# Shaping a nanobody for an archaeal protein

The target is an archaeal Rho termination factor-like N-terminal domain-containing protein.

Target sequence: MEPTLSDLTVDKLKAMANERGLSGYSKMKKSEIVTLLESPPQSEPEIEKPIPPPPIDLPPPRPPIIAPEVDEDQPPMPIPPPPNLTFLRENKVPEEPEIENIWPWAQQEMWPGRKVAQMVKSAMEAARSKNIAQATVILDEVGPHLGDRTKLVYPIGALLQRIGRVQAVDRLLDVASETYPEDSNVSNARSKLRP

Starting nanobody, numbered sequentially along the chain: DVQLVESGGGSVQAGGSLRLSCAASGRTYEILSMAWFRQAPGKEREFVVAIYLLIGSTSYADSVKGRFTISVDNAKDTVYLQMNSLKPEDTAVYYCAASSFFDRSGEPYQYWGLGTQVTVSS

Co-folded model of the target and the binder:
């Protein structure tokens, strides 16, 4: 069953319009907002557009001696307990680990990589088929479960841009760059999404 | 574990064409993107092209735009690099690289092939 924009609440529809940088929707009927959002986004990622080269700082070109043993389709490894120096505050449960949240969604349990990849692919397929409502629903479902995987910054950012949430892209890139200033996945994502 | 095997290298005269292949095997479901790099003797390895499999986007180095085309056969877990209008400066060992969904190190590519030689004569 595919959701449509008409299946979303007015509040959600107005949030989508705001993310696109649109204005004038606050007095619109639901149907008018739906029509506005069903117009193609003006700021789509350019697929054929050349992207600046990624970093070329290479390890020597020798055979990888890699035997990666851990499959992210497994449950994530136990998160180290936070250093709980504030534990002495009365009735305090241990705080969740301090994780820099770069995403538009508050983060919950990190989902396995295979599930995330399948959902991101499905969202992009929906967006390419101009089913923005379905792409948005899928993205909002997986978005709280991305964790600290900076390799997702570019795919998620490209998806956000394609569905018209251009302000979310800018914030994602700014927060990710500040949080992970030397992460090449983040710098590559910025170069590709904001050349 | 992912293994990458390049093929299709060889010698060609300037203006000619070659098609490289990179076949991925093992746990290929973990691959987010694949890329070609090249390294000429005495030079640093340089980026040629990447494809981001989850979103279908491509990125080319300026020096190869319009001449090189990357494509993917998802059923065979293979990417291809069609190289047209080859120039002597394209002479290099070409390496296939893949980015792992599971890696959290911040490094862009975790798997590398052994490379295939491309030689372009004047």

All structures and binding effects here are computed rather than measured, and may be mistaken.

## CDR1 near target R114

Is Y to Q at position 29 tolerated without loss of predicted affinity?

Yes, predicted affinity even improves, and this becomes the running best. The starting nanobody has no reliable placement on the target, whereas the variant docks with Q29 grazing target R114. So faint a contact does little to explain the gain.

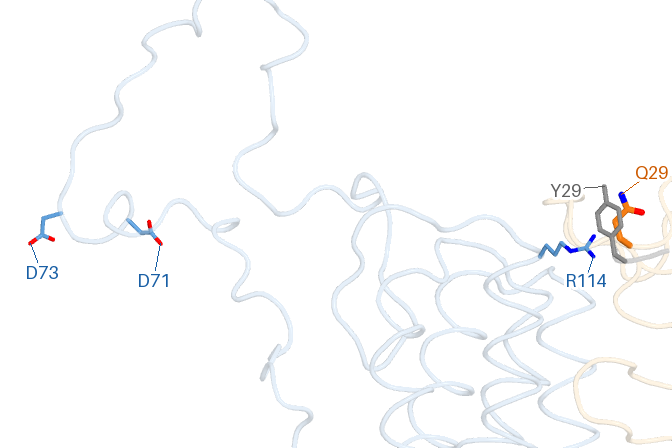
Y to Q at position 29 near target D71, D73 and R114, with the old side chain gray, the new one orange and target residues blue. Here and below, any dashes link polar atoms that lie close in one sampled model; a bond that most other predictions lack is treated as absent in the text.

## CDR3 around target K151

Would S to Y at position 99 be expected to mature affinity?

No, it sharply erodes predicted affinity and is dropped. Binder S99 lightly touches target K151, and with tyrosine the binder finds no dependable pose. The ring may be too large for this spot.

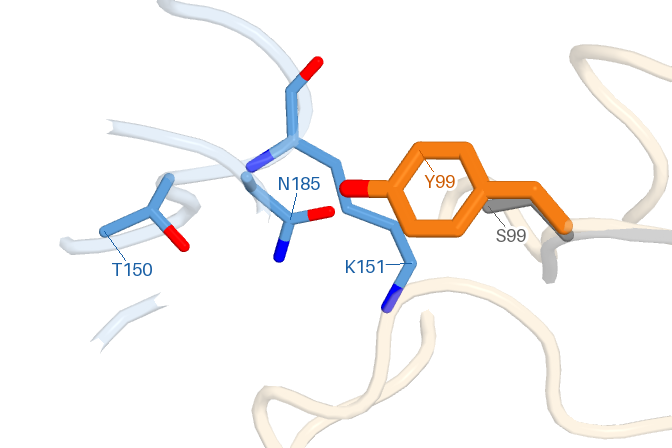
S to Y at position 99, laid onto the earlier pose, with target T150, K151 and N185.

Does D to P at position 103 make the modelled binder stickier?

No, it is predicted to be far less sticky, so aspartate stays. Binder D103 holds target K151 through a salt bridge and a backbone hydrogen bond. Proline has no charge and restricts the backbone, either of which could explain why docking becomes uncertain.

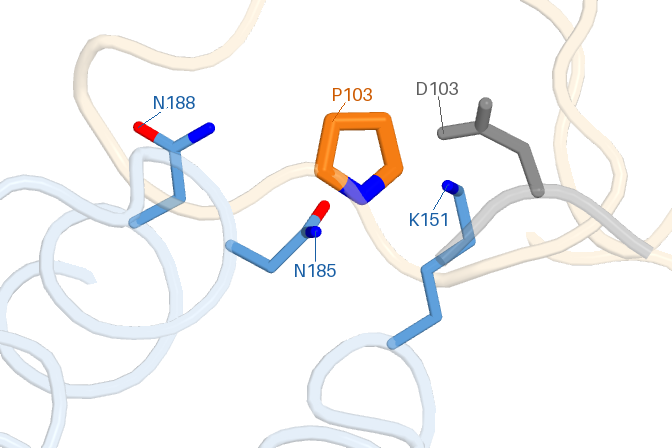
D to P at position 103, laid onto the earlier pose, with target K151, N185 and N188.

Is D to I at position 103 predicted to bind better, worse or the same as the running best?

Far worse in the prediction, and it is set aside. Isoleucine spares the backbone proline's constraint but cannot pair with the charge of target K151, and again no clear pose emerges. Both rounds suggest that a nonpolar residue suits this spot poorly.

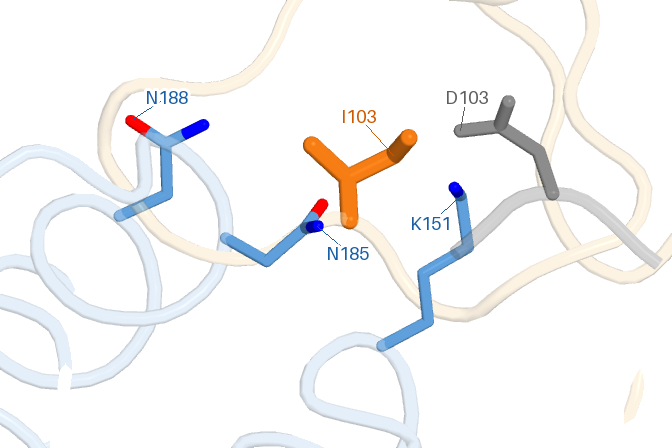
D to I at position 103, laid onto the earlier pose, with target K151, N185 and N188.

## CDR2 against target Y154

Is S to A at position 57 likely to make the binder stickier?

Yes, it is predicted to be stickier, and A57 joins the running best. Serine's hydrogen bond to target Y154 gives way to alanine packing against the same residue, and the pose shifts. A methyl group may suit the aromatic ring better than a hydroxyl does.

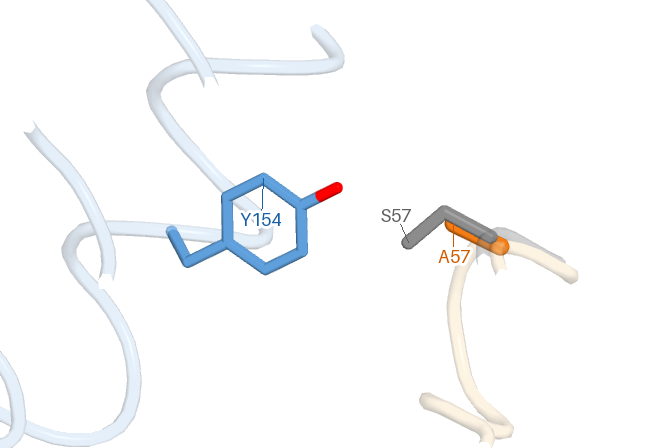
S to A at position 57 beside target Y154, with the old binder laid onto the new pose.

## CDR3 beside target D148

Is R to E at position 104 tolerated without loss of predicted affinity?

No, much predicted affinity is lost, so arginine remains. Binder R104 rests against target M110 and R149 and forms a salt bridge with target D148. Glutamate leaves no convincing pose, plausibly because it turns that attraction into repulsion.

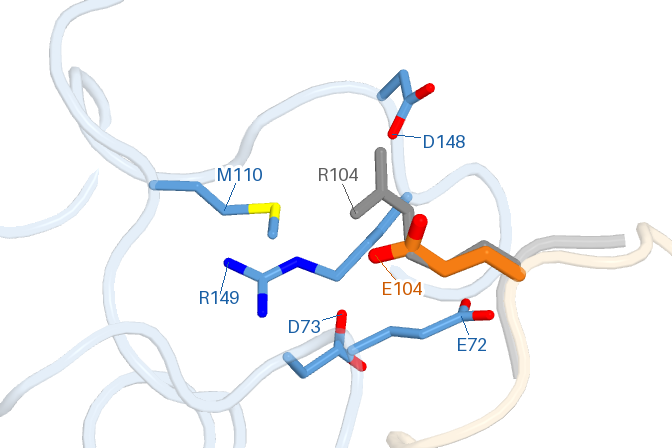
R to E at position 104, laid onto the earlier pose, with target E72, D73, M110, D148 and R149.

## CDR2 around target M124 and P155

Would I to L at position 55 be expected to mature affinity?

No, predicted affinity falls steeply, and isoleucine is kept. Binder I55 nestles among target M124, Y154, P155 and A158, with a backbone hydrogen bond to target R128. Leucine is similarly hydrophobic yet yields no reliable docking, suggesting that the position of the side chain's branch matters.

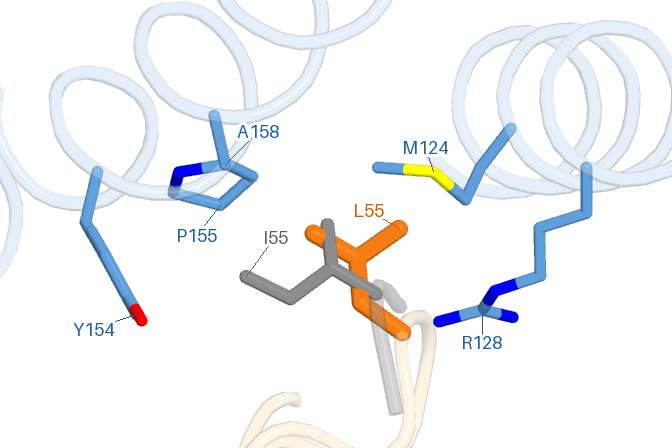
I to L at position 55, laid onto the earlier pose, with target M124, R128, Y154, P155 and A158.

## CDR1 and CDR3 along the target's helices and loops

Do F to N at position 102 and G to S at position 106 make the modelled binder stickier?

Yes, it is predicted to be far stickier, and both changes carry forward. Binder F102 only brushes target G113 and R114, whereas N102 hydrogen-bonds to target R149. Binder S106 keeps glycine's backbone-to-backbone hydrogen bond with target S184 and adds packing against target D183.

As the pose shifts, binder E30 meets target G113 and binder L32 meets target P155, while binder E107 loses its backbone hydrogen bond to target K151. Small polar residues seem to suit these charged target loops, but this round cannot divide the credit.

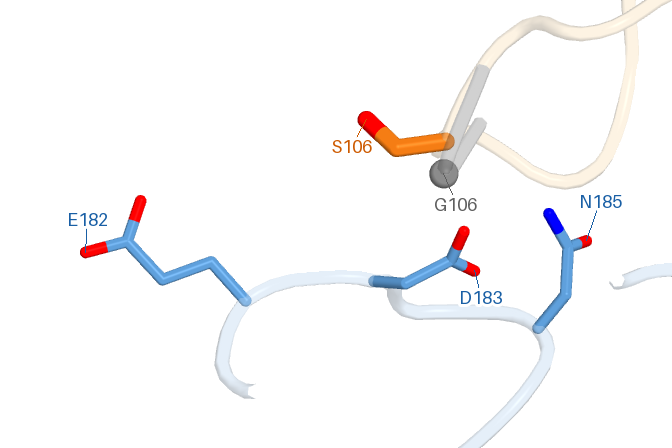
G to S at position 106 near target E182, D183 and N185, with the old binder laid onto the new pose.

Is the variant with E to R at position 30 and N to T at position 102 predicted to bind better, worse or the same as the running best?

Far worse in the prediction, so neither change is kept. The binder docks differently: R30 trades glutamate's packing against target G113 for packing, a salt bridge and a hydrogen bond with target E72. Binder T102 loses the hydrogen bond to target R149 and finds no steady partner. The new salt bridge apparently cannot compensate, though either change could be responsible.

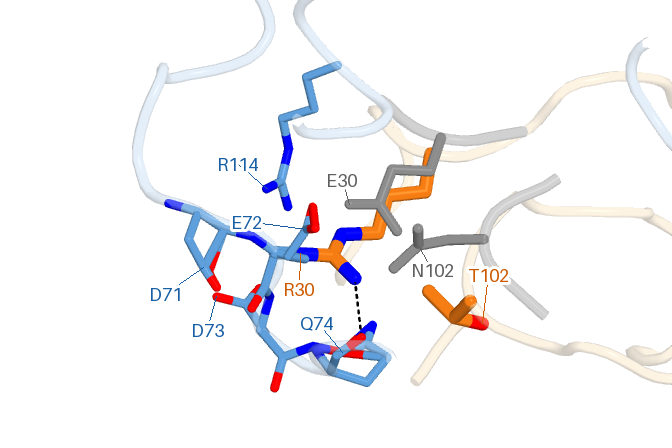
E to R at position 30 and N to T at position 102 with target D71, E72, D73, Q74 and R114, the old binder laid onto the new pose.

Are E to Y at position 30 and N to Q at position 102 likely to make the binder stickier?

No, it is predicted to be much less sticky, and both are discarded. Binder Y30 merely skims target R114 in place of packing against G113, while binder Q102 grazes target G113 instead of bonding to R149. In the shifted pose, binder L32 and L54 lose their packing with target P155, and binder F101 with target V116. Glutamine's extra length may misplace its amide, but the tyrosine could also be responsible.

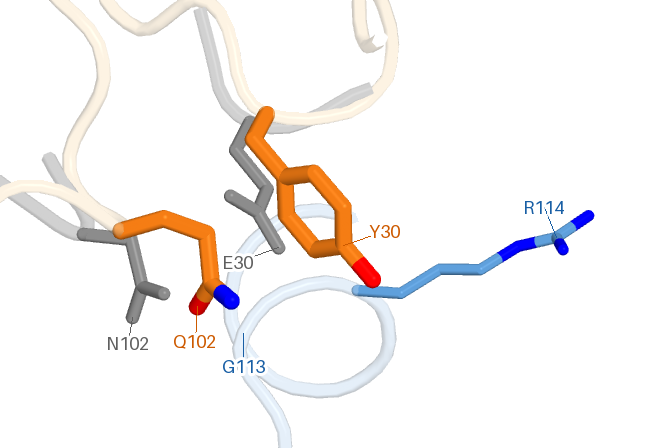
E to Y at position 30 and N to Q at position 102 with target G113 and R114, the old binder laid onto the new pose.

Is L to D at position 32 tolerated without loss of predicted affinity?

Yes, predicted affinity even improves greatly, giving a new running best. In CDR1, L32 lies against target K151 and P155, whereas D32 only just reaches K151. The pose shifts so that binder I55 packs against target A158 and binder P108 gains a backbone hydrogen bond to K151, while binder D103 loses its salt bridge to that lysine. A negative charge near K151 or the resettled pose may help, since D32's own contact hardly explains the gain.

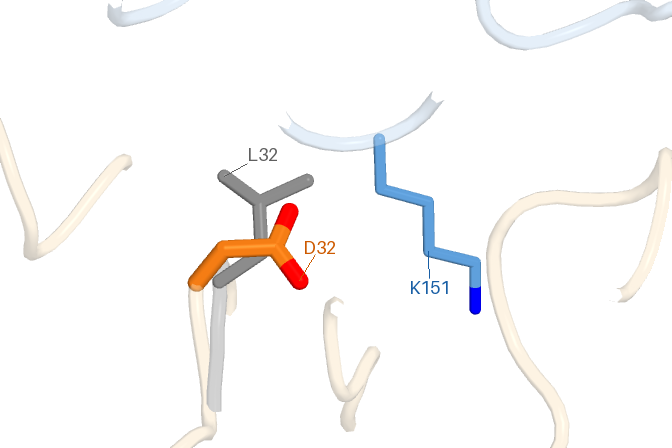
L to D at position 32 beside target K151, with the old binder laid onto the new pose.

## Along the CDR3 loop

Would Y to S at position 109 be expected to mature affinity?

No, it severely erodes predicted affinity, so tyrosine stays. Binder Y109 has no lasting target contact, yet serine leaves the docking unresolved. Contacts do not explain this, though the ring may support the loop's shape.

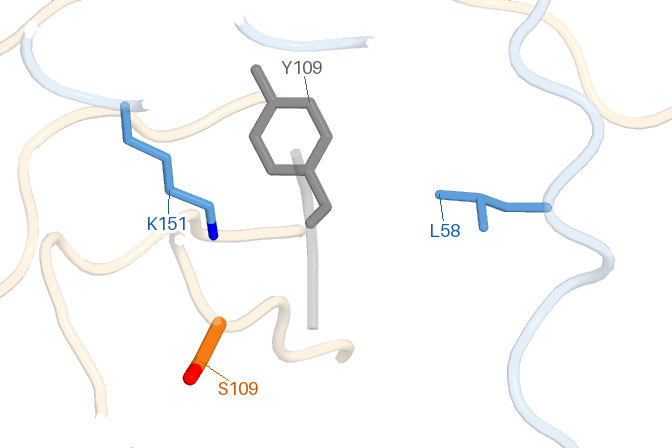
Y to S at position 109, laid onto the earlier pose, with target L58 and K151.

Does S to G at position 106 make the modelled binder stickier?

No, it is predicted to be less sticky, and serine is retained. The backbone bond with target S184 survives, but packing against target D183 disappears. The shifted pose restores binder D103's salt bridge and sets binder P108 against S184, while binder E30, I55 and S105 lose contacts with target G113, A158 and N185, respectively. This reversal suggests that S106 helps in its own right.

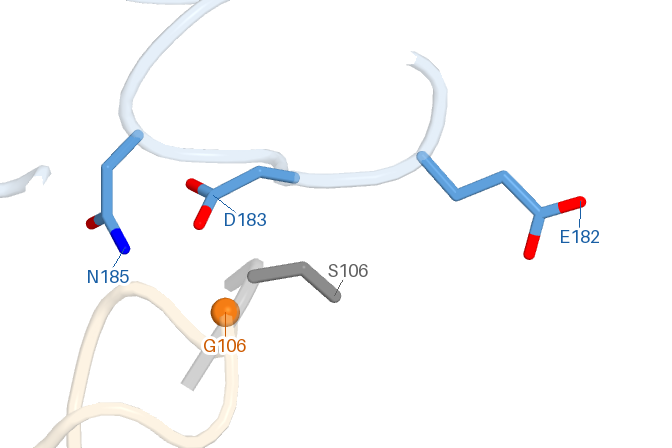
S to G at position 106 with target E182, D183 and N185.

Is F to Y at position 101 predicted to bind better, worse or the same as the running best?

Far worse in the prediction, so phenylalanine remains. Binder F101 is surrounded by target G113, V116, A117, R149, K151 and L152. Tyrosine hydrogen-bonds to the G113 backbone but packs only against G113 and A117, and binder E30 loses its G113 contact as the pose moves. The hydroxyl probably keeps the ring from seating fully.

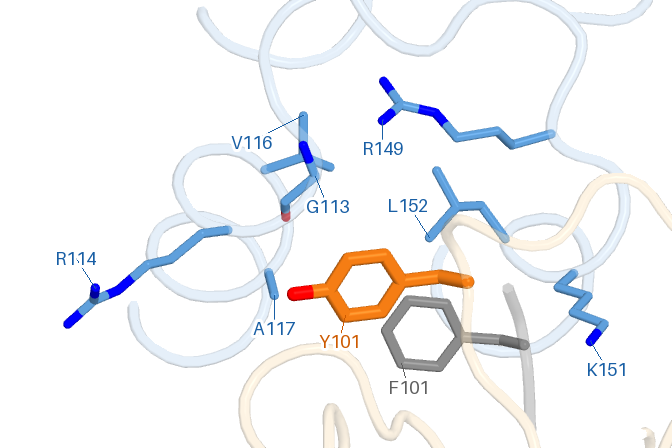
F to Y at position 101 with target G113, R114, V116, A117, R149, K151 and L152.

Is S to W at position 99 likely to make the binder stickier?

No, it is predicted to be far less sticky and is dropped. Binder S99 now hydrogen-bonds to target K151, whereas tryptophan only leans against it. The pose shifts, costing binder S100 and P108 their backbone hydrogen bonds to K151, and binder E30 its contact with target G113. As with tyrosine here, bulk is the likely problem.

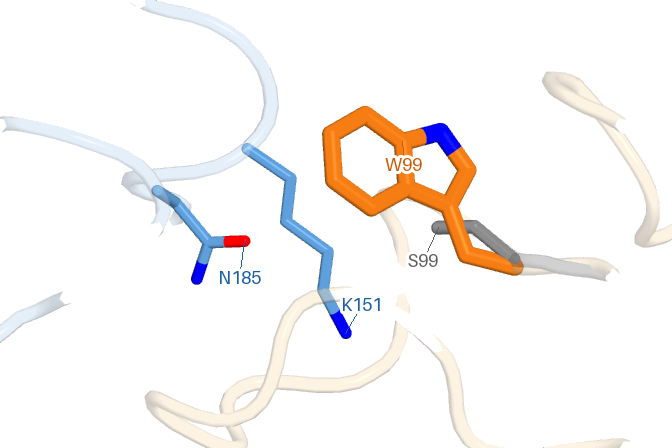
S to W at position 99 near target K151 and N185, with the old binder laid onto the new pose.

## The whole interface

The overall best design carries Q29, D32, A57, N102 and S106. It has a confidently modelled interface and is predicted to bind far better than the start.

Its sequence: DVQLVESGGGSVQAGGSLRLSCAASGRTQEIDSMAWFRQAPGKEREFVVAIYLLIGATSYADSVKGRFTISVDNAKDTVYLQMNSLKPEDTAVYYCAASSFNDRSSEPYQYWGLGTQVTVSS

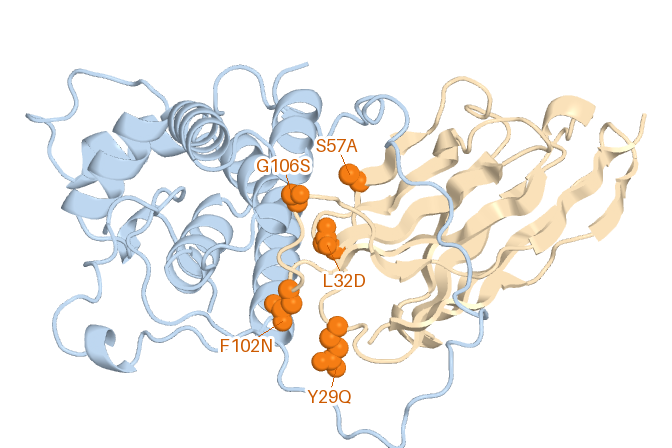
The final complex, with the target pale blue, the binder pale orange and side chains that differ from the start as orange spheres.

Against the target's helices, the predictions favor closely fitting hydrophobic residues: binder F101 and I55, with Y52, L54 and a small A57 alongside. Around target K151, they favor a small polar S99, an acidic D32 and room for backbone hydrogen bonds from binder S100 and P108. Toward the target's loops, they favor a positive R104 by target D148 and a serine at 106 by target D183 and S184. Binder N102 offers target R149 a short amide, though it is never tested alone.

The predictions argue against bulky rings at 99, a hydroxyl on the ring at 101, altered branching at 55, proline or isoleucine at 103 and charge reversal at 104. They also favor keeping binder Y109, even though it makes no steady contact with the target.